# Mutating a nanobody against a HicB-like antitoxin

The binder, a nanobody, covers a helix, a neighbouring stretch of beta sheet and nearby loops on its target, a HicB-like antitoxin domain-containing protein. The helix mixes acidic and hydrophobic side chains, while the strands present valine, tyrosine, serine and glutamine.

Target sequence: MRTYPVIIEQDDTGYVVSCPSFHGCYSQGDTIDEALKNIKEAIELCLDDEEIPIGSVIVGNVVLER

Starting nanobody: EVQLVESGGGLVQPGRSLTLSCAASGFTFIPEIMGWYRQAPGKQRELVAAIRREKTAYADSVKGRFTISRDNAKNSIYLQMNSLRPEDTALYYCAAWDDYDKRFYWGQGTQVTVSS

Here is the predicted structure of the unmutated complex.
Amino acid sequence: MRTYPVIIEQDDTGYVVSCPSFHGCYSQGDTIDEALKNIKEAIELCLDDEEIPIGSVIVGNVVLER
Amino acid sequence: EVQLVESGGGLVQPGRSLTLSCAASGFTFIPEIMGWYRQAPGKQRELVAAIRREKTAYADSVKGRFTISRDNAKNSIYLQMNSLRPEDTALYYCAAWDDYDKRFYWGQGTQVTVSS
Repeated sequence: MRTYPVIIEQDDTGYVVSCPSFHGCYSQGDTIDEALKNIKEAIELCLDDEEIPIGSVIVGNVVLER
Repeated sequence: EVQLVESGGGLVQPGRSLTLSCAASGFTFIPEIMGWYRQAPGKQRELVAAIRREKTAYADSVKGRFTISRDNAKNSIYLQMNSLRPEDTALYYCAAWDDYDKRFYWGQGTQVTVSS
């Protein structure tokens, strides 16, 4: 089993989810649960490439004082 | 301007077939993944099929009955829908991510109604 990082963003149509491990790996869902289901399908479409990305994705926060 | 235009919907009897088409224009970058979604009245939209290059994915409810395909020269995707059931009745949308605008684009939808 391998895990893949995802980024969830809310837009005016629902939730857009991306997997930054792959170029162009995006999906959408009306709820977070549906969006996560759909990004799994998008990730599986990307896994057919012989050049599967290897590496870590780290998410952090930066504080801006304004 | 990005546009997605669906066509091919209609009223059909159960067990019959339809082919949906989606013409895409205005993308600065060709989308890696394009997909068909559907929404029945009062329900949330669900992914029906998606395609990236030669690889396809399907919702469990349509596997073996629906086939997605893509023609990059025409910048179009298609959905062949066989063995249609009343449960397939929905507004069918084509959708893709635009990496230039950083947003998901949707067509206006094409209605499929499966009824006796």

All structures and changes in binding come from a computer model, not from measurement. Numbering is sequential along each chain and follows no antibody scheme. Each step mutates the template, meaning the best binder so far, and is compared with it.

## Step 1: R52N + T56K

Problem: What follows when CDR2 loses one positive charge and gains another?

Solution: Predicted affinity is much lower. Binder Arg52 lies against target Leu45 and Cys46 and forms a salt bridge with Asp49, whereas binder Thr56 only grazes the helix. The variant has no reliable pose, so the cause is uncertain.

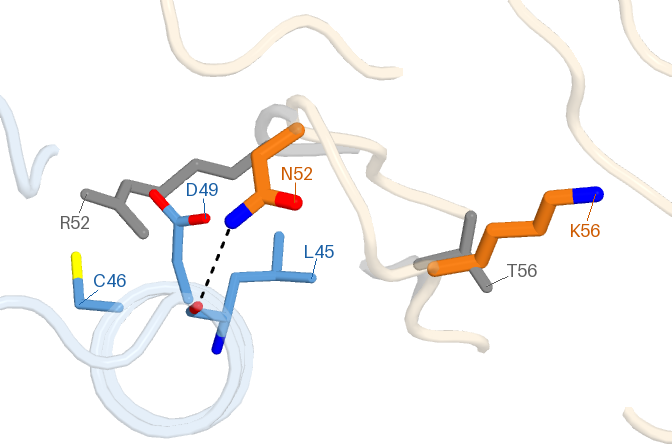
R52N + T56K near target Leu45, Cys46 and Asp49, with old side chains gray, new ones orange and target residues blue. Only one of the repeated predictions is pictured each time, with dashes for its possible hydrogen bonds; the description keeps to bonds found in a majority of the models.

## Step 2: T56A + A57R

Problem: How does CDR2 fare with alanine at 56 and arginine at 57?

Solution: Predicted affinity is higher, and this variant becomes the template. Binder Arg57 keeps alanine's contacts with target Glu41 and Leu45, reaches Glu44 and adds a salt bridge to Glu41. Position 56 still just brushes the target. A long, positive side chain plausibly suits this acidic helix, though neither mutation is tested alone.

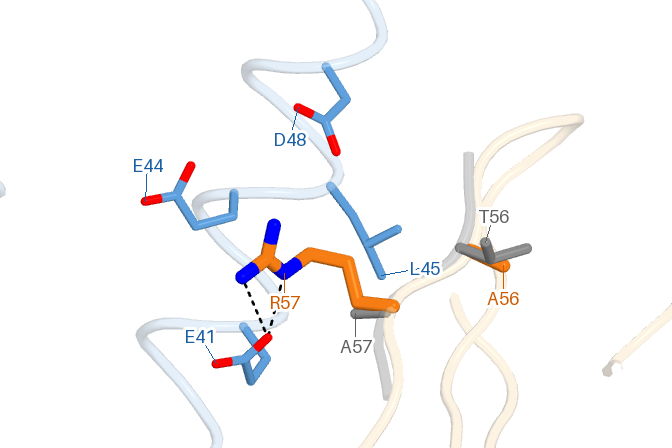
T56A + A57R with target Glu41, Glu44, Leu45 and Asp48.

## Step 3: R57K + D99K + R103I + F104L

Problem: What happens when lysine at 57 accompanies a reworked CDR3?

Solution: The variant has far lower predicted affinity and cannot be placed with confidence. The mutations replace binder Arg57, which pairs with target Glu41, and binder Phe104, which covers the strands. Binder Asp99 and Arg103 have little or no steady contact, but no single mutation can be blamed.

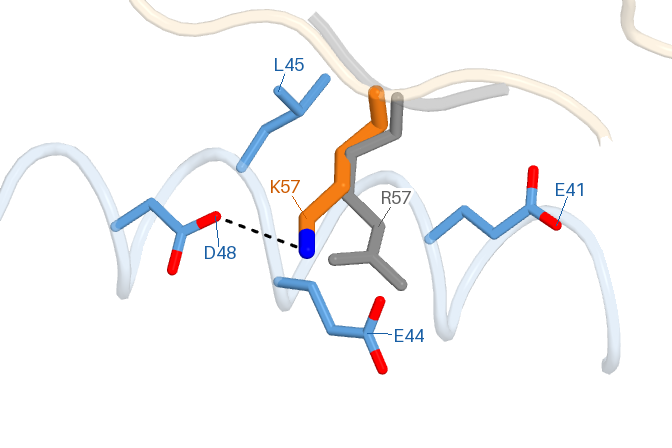
R57K beside target Glu41, Glu44, Leu45 and Asp48.

## Step 4: R52T + E54N + K55V + Y100D

Problem: What if three charged CDR2 residues become smaller and neutral, and CDR3 gains an aspartate?

Solution: The result is higher predicted affinity, so all four mutations carry forward. Binder Thr52 trades arginine's salt bridges with target Asp49 and Glu51 for a hydrogen bond to Asp49, and rests against target Leu45 and Ile52. Binder Asn54 hydrogen-bonds to target Asp49 and Glu51, where glutamate had no lasting contact. Binder Val55 adds target Leu45 to lysine's contacts with Asp48 and Asp49.

Position 100 stays out of steady contact, and binder Phe104 loses touch with target Val16. Short, neutral side chains may fit the end of the helix better, but the credit belongs to the group.

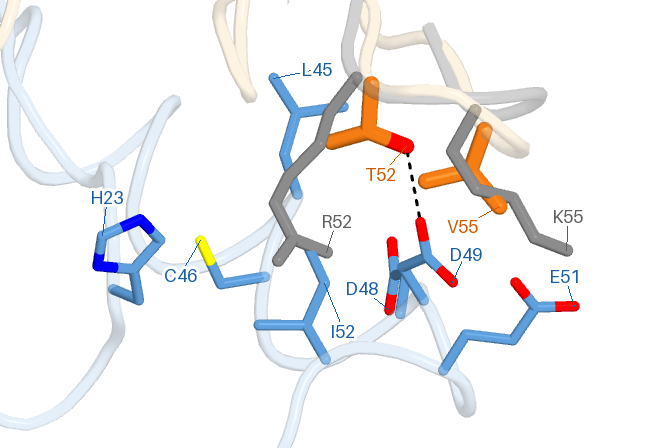
R52T + K55V among target His23, Leu45, Cys46, Asp48, Asp49, Glu51 and Ile52.

## Step 5: E32D + T52R + N54R + R57Y

Problem: How do a shorter acid, two arginines and a tyrosine perform together?

Solution: Predicted affinity is far lower, with no dependable pose. Arginines might seem suited to target Asp49 and Glu51, but they replace existing hydrogen-bond partners. Tyrosine also cannot reproduce binder Arg57's salt bridges, made in this template with target Glu41 and Asp48.

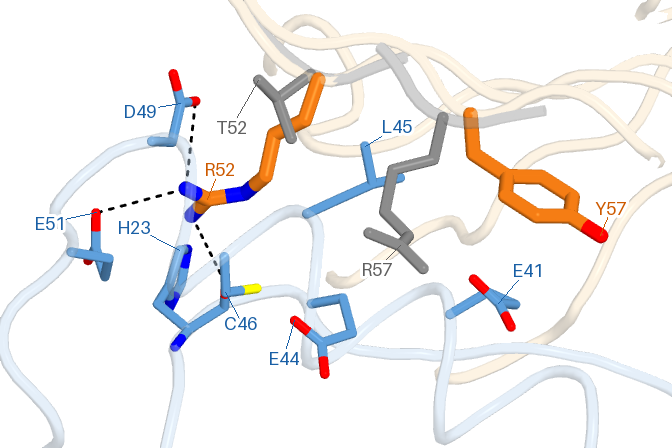
T52R + R57Y with target His23, Glu41, Glu44, Leu45, Cys46, Asp49 and Glu51.

## Step 6: I33V + R53F + R57Y + W97P

Problem: What comes of mutating all three CDRs this way?

Solution: Modelled affinity is much lower, and the binding geometry is unresolved. In the template, Ile33 meets target Ala42 and Leu45, while binder Trp97 covers target Val16 and Tyr26. Proline removes that broad ring and constrains the backbone, one possible cause among several.

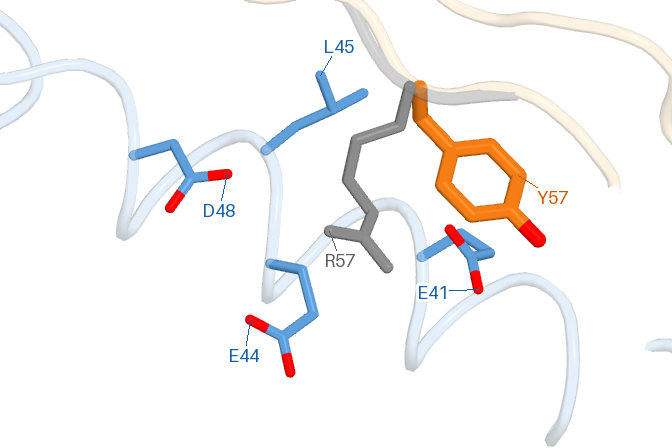
R57Y laid onto the template's pose, near target Glu41, Glu44, Leu45 and Asp48.

## Step 7: E32N

Problem: Does replacing a CDR1 glutamate with asparagine help or hurt?

Solution: Predicted affinity is much lower. Binder Glu32 touches target Gly24 and Ile52, despite sitting near the like charge of target Asp49. Asparagine instead hydrogen-bonds to the backbone of target His23. The longer side chain's packing appears to matter more than relief from repulsion.

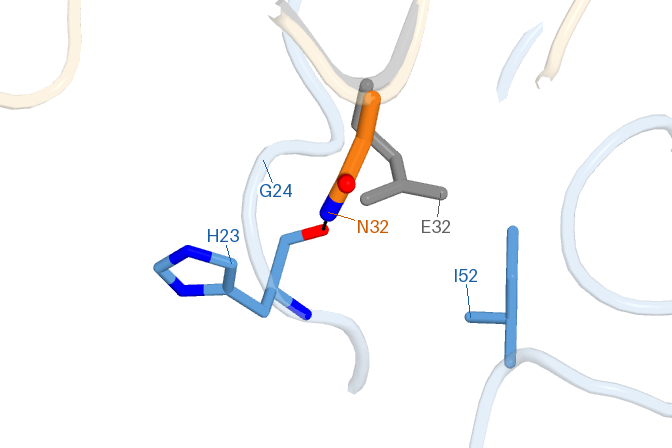
E32N beside target His23, Gly24 and Ile52.

## Step 8: F104W

Problem: What does a larger aromatic side chain do at 104?

Solution: It gives higher predicted affinity and joins the template. Binder Trp104 keeps phenylalanine's contacts with target Tyr26, Ser27 and Gln28 and also reaches Val16. Nearby, binder Trp106 gains a hydrogen bond to target Thr13. The wider indole ring probably covers the strands more fully.

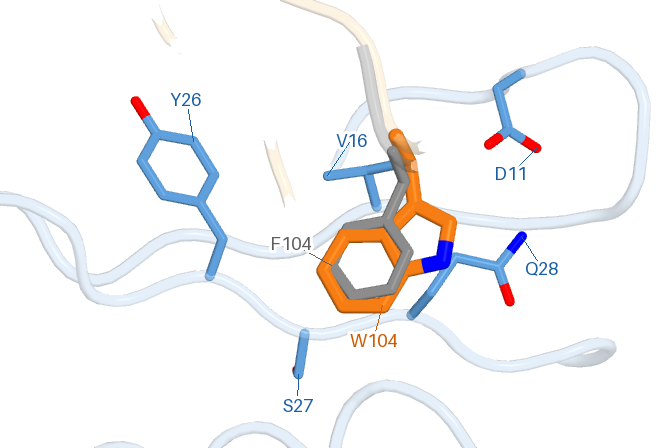
F104W with target Asp11, Val16, Tyr26, Ser27 and Gln28.

## Step 9: I33T

Problem: How does threonine compare with isoleucine in CDR1?

Solution: Computed affinity is far lower, and no trustworthy pose emerges. Binder Ile33 sits against target Ala42 and Leu45, a nonpolar part of the helix. Threonine is smaller and carries a hydroxyl, so it probably fills that space poorly and costs more to bury.

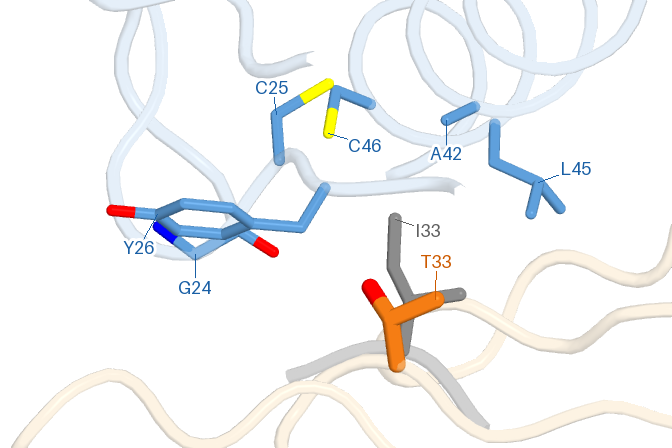
I33T laid onto the template's pose, with target Gly24, Cys25, Tyr26, Ala42, Leu45 and Cys46.

## Step 10: A50R + I51L + R53G + N54D

Problem: What results from redistributing bulk and charge along CDR2?

Solution: Predicted affinity is much lower, with the binder's placement uncertain. Binder Ala50, Ile51 and Arg53 only skim the target, but Asn54 hydrogen-bonds to target Asp49 and Glu51. Aspartate could repel those acids, and arginine at 50 could crowd the interface.

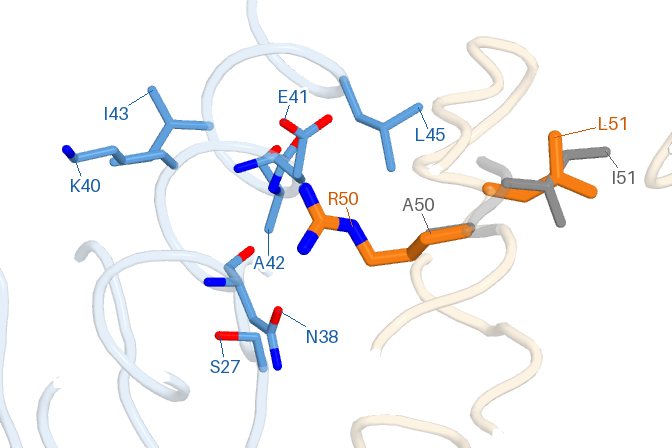
A50R + I51L laid onto the template's pose, with target Ser27, Asn38, Lys40, Glu41, Ala42, Ile43 and Leu45.

## Step 11: W97I

Problem: What changes when a branched aliphatic side chain replaces tryptophan at 97?

Solution: The swap leaves predicted affinity far lower. Binder Ile97 retains target Tyr26 but loses Val16. Contacts with target Ala42 and Asn38 also disappear, as does a hydrogen bond to Asp30, although binder Asp99 gains one to target Tyr26. Tryptophan's bulk may help seat the whole binder.

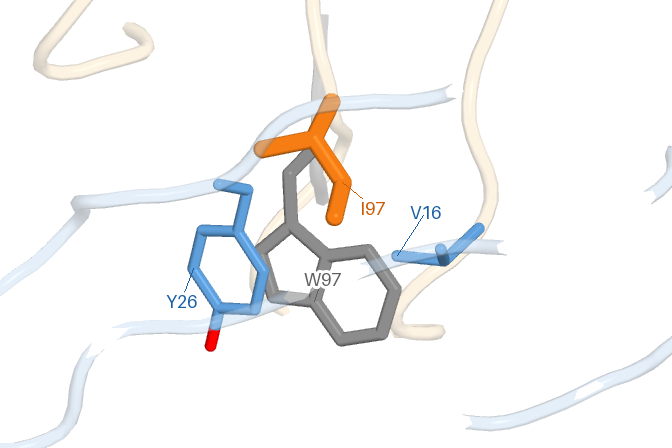
W97I against target Val16 and Tyr26.

## Step 12: R57N + W97L

Problem: How does asparagine at 57 combine with leucine at 97?

Solution: The pair has much lower predicted affinity and no well-defined pose. Asparagine cannot form arginine's salt bridge to target Glu41. Leucine, like isoleucine, may be too small to span target Val16 and Tyr26.

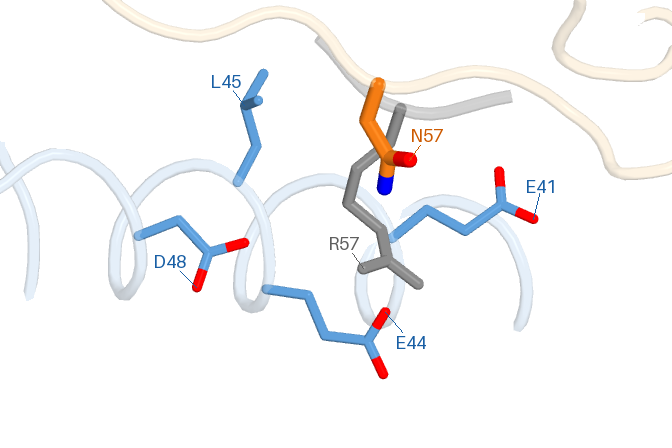
R57N near target Glu41, Glu44, Leu45 and Asp48.

## Step 13: E32S + R57N

Problem: What if an acid and a base both become small polar residues?

Solution: Modelled affinity is far lower. The binder's net charge is unchanged, which suggests local causes: serine may fall short of target Gly24 and Ile52, and asparagine lacks the charge to pair with target Glu41. The pose is too uncertain to confirm either.

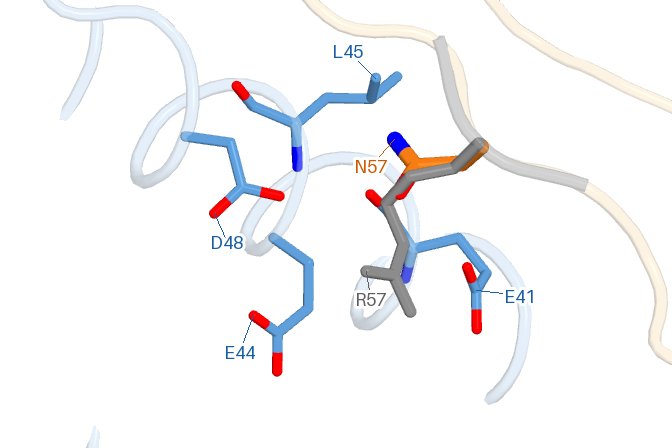
R57N laid onto the template's pose, beside target Glu41, Glu44, Leu45 and Asp48.

## Step 14: E32D

Problem: What is the effect of shortening binder Glu32 while keeping its charge?

Solution: Predicted affinity is much lower. Aspartate hydrogen-bonds to target His23 but gives up Gly24 and Ile52. Elsewhere, salt bridges form to target Glu34 and Asp12, along with a hydrogen bond to Gln28, while contacts with Ala42 and Asn38 and a hydrogen bond to Asp30 vanish. Since aspartate and asparagine fare alike, length seems more important here than charge.

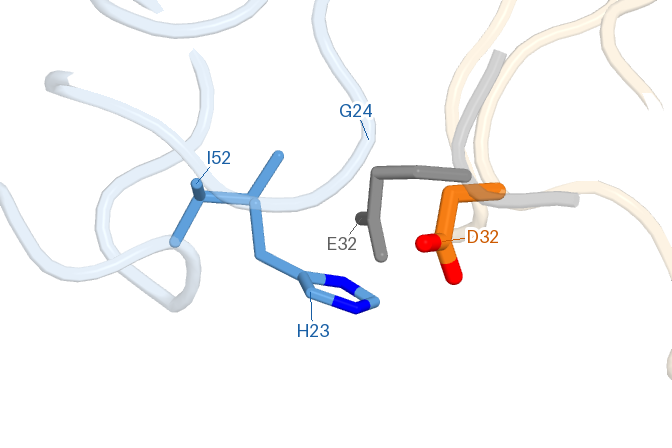
E32D with target His23, Gly24 and Ile52.

## Step 15: E32M + I33V + R57K + W104L

Problem: How do methionine, valine, lysine and leucine serve at these interface positions?

Solution: Together they yield far lower predicted affinity and no convincing pose. Valine offers less surface to target Ala42 and Leu45, and leucine less to the strands. Methionine and lysine stay long, but their effects cannot be separated from the rest.

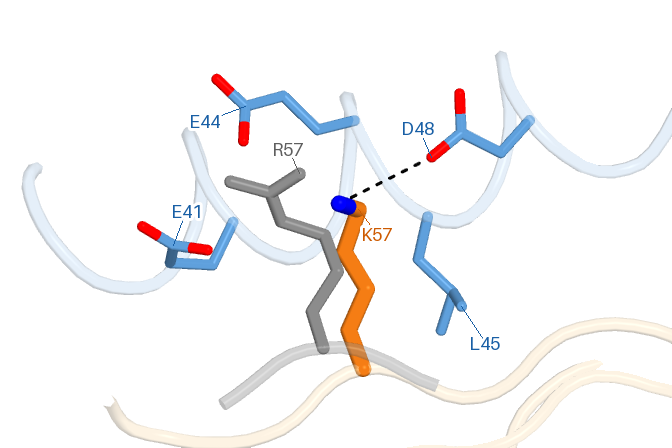
R57K near target Glu41, Glu44, Leu45 and Asp48.

## Step 16: N54E

Problem: What happens when position 54 returns to its original glutamate?

Solution: The reversal makes predicted affinity much lower. Binder Asn54's hydrogen bonds to target Asp49 and Glu51 are lost, and glutamate finds no stable partner. Binder Trp106 also loses its bond to target Thr13. An amide can donate hydrogen bonds to these acids, whereas another carboxylate is probably repelled.

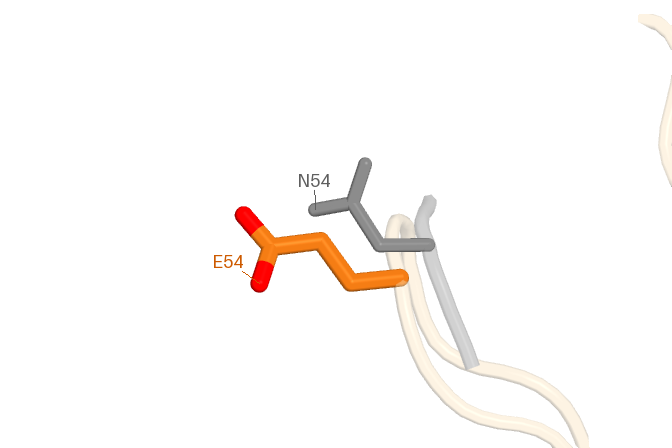
N54E with the old binder laid onto the new pose and no target residue near enough to draw.

## Step 17: A50S + W97Y + D99I + W104L

Problem: What follows from exchanging both CDR3 tryptophans along with two peripheral residues?

Solution: Computed affinity is far lower, and the complex cannot be modelled reliably. Binder Trp97 and Trp104 both contact target Val16 and Tyr26, while binder Ala50 and Asp99 hardly engage the target. Reduced coverage of the strands is a plausible cause.

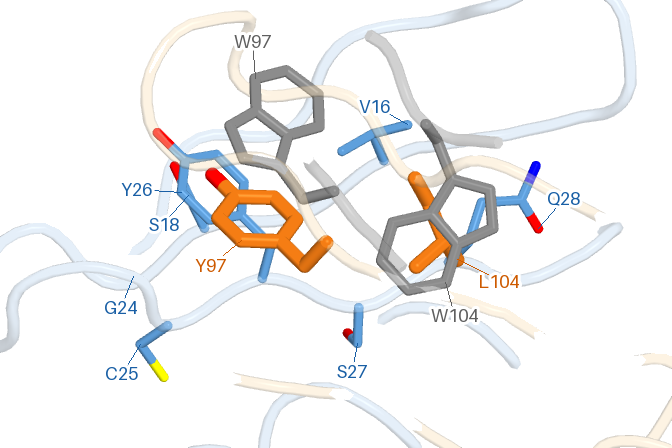
W97Y + W104L laid onto the template's pose, with target Val16, Ser18, Gly24, Cys25, Tyr26, Ser27 and Gln28.

## Step 18: I33L + I51L + T52N + R103F

Problem: How do two leucine substitutions fare alongside asparagine at 52 and phenylalanine at 103?

Solution: Predicted affinity is much lower, without a settled pose. Binder Ile33 and Thr52 both lean on target Leu45, so altered branching might disturb the fit. Binder Ile51 and Arg103 make only glancing contact. The contacts do not identify a cause.

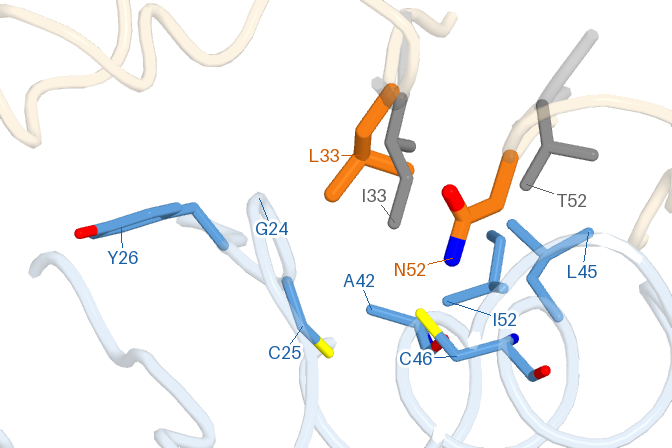
I33L + T52N laid onto the template's pose, with target Gly24, Cys25, Tyr26, Ala42, Leu45, Cys46 and Ile52.

## Step 19: I33Q + N54R + R57Y + W104F

Problem: What if phenylalanine returns to 104, joined by glutamine, arginine and tyrosine elsewhere?

Solution: This combination has far lower predicted affinity, and its pose is unclear. It undoes step 8, makes a hydrophobic partner of target Ala42 and Leu45 polar, and replaces residues bonded to target Glu41, Asp49 and Glu51. Any of these could contribute.

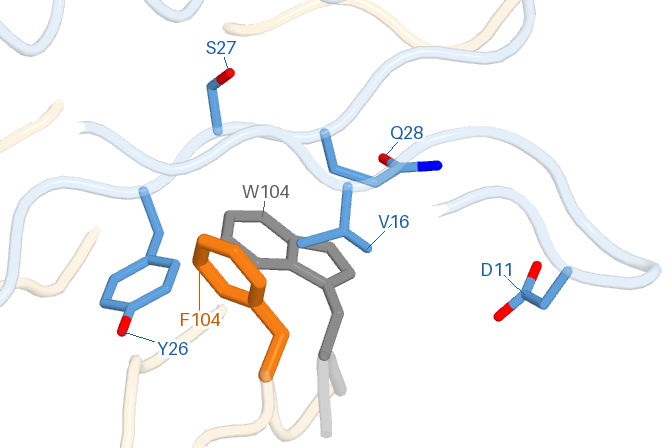
W104F with target Asp11, Val16, Tyr26, Ser27 and Gln28.

## The resulting design: R52T + E54N + K55V + T56A + A57R + Y100D + F104W

The best design overall is the template from step 8, which also carries the mutations of steps 2 and 4. Its predicted affinity is far higher than the starting nanobody's, and its interface is modelled with moderate confidence.

Final sequence: EVQLVESGGGLVQPGRSLTLSCAASGFTFIPEIMGWYRQAPGKQRELVAAITRNVARYADSVKGRFTISRDNAKNSIYLQMNSLRPEDTALYYCAAWDDDDKRWYWGQGTQVTVSS

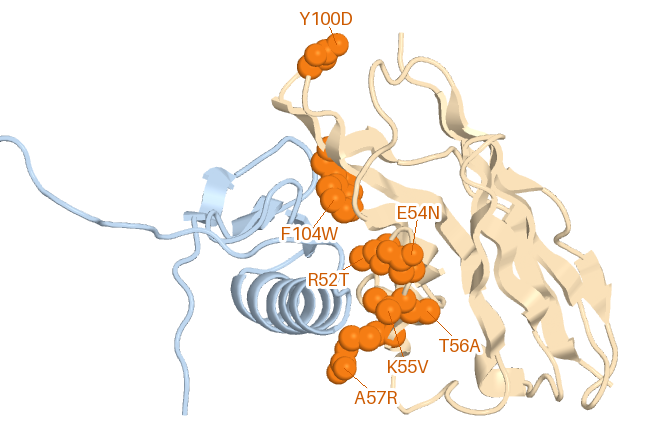
The whole final complex, with the target pale blue, the binder pale orange and side chains that differ from the start as orange spheres.

## What this target wants from a binder

Over target Val16 and Tyr26, the predictions favor large aromatic side chains, with tryptophan at binder positions 97 and 104. They also favor hydrophobic Ile33 against target Ala42 and Leu45, the reach of binder Glu32 toward target Gly24 and Ile52, and a neutral hydrogen-bond donor, binder Asn54, beside target Asp49 and Glu51. Single mutations support each preference.

Along the helix, the predictions favor binder Arg57 opposite target Glu41, and compact binder Thr52 and Val55 around target Leu45 and Asp49, though this evidence comes from combined mutations. Binder framework residues Arg45, Leu47 and Trp106 complete the interface and remain untested.

The predictions argue against shortening position 32, making 33 polar, placing an acid at 54 or shrinking either CDR3 tryptophan. Even on this acidic surface, added positive charge appears useful only where the side chain also fits.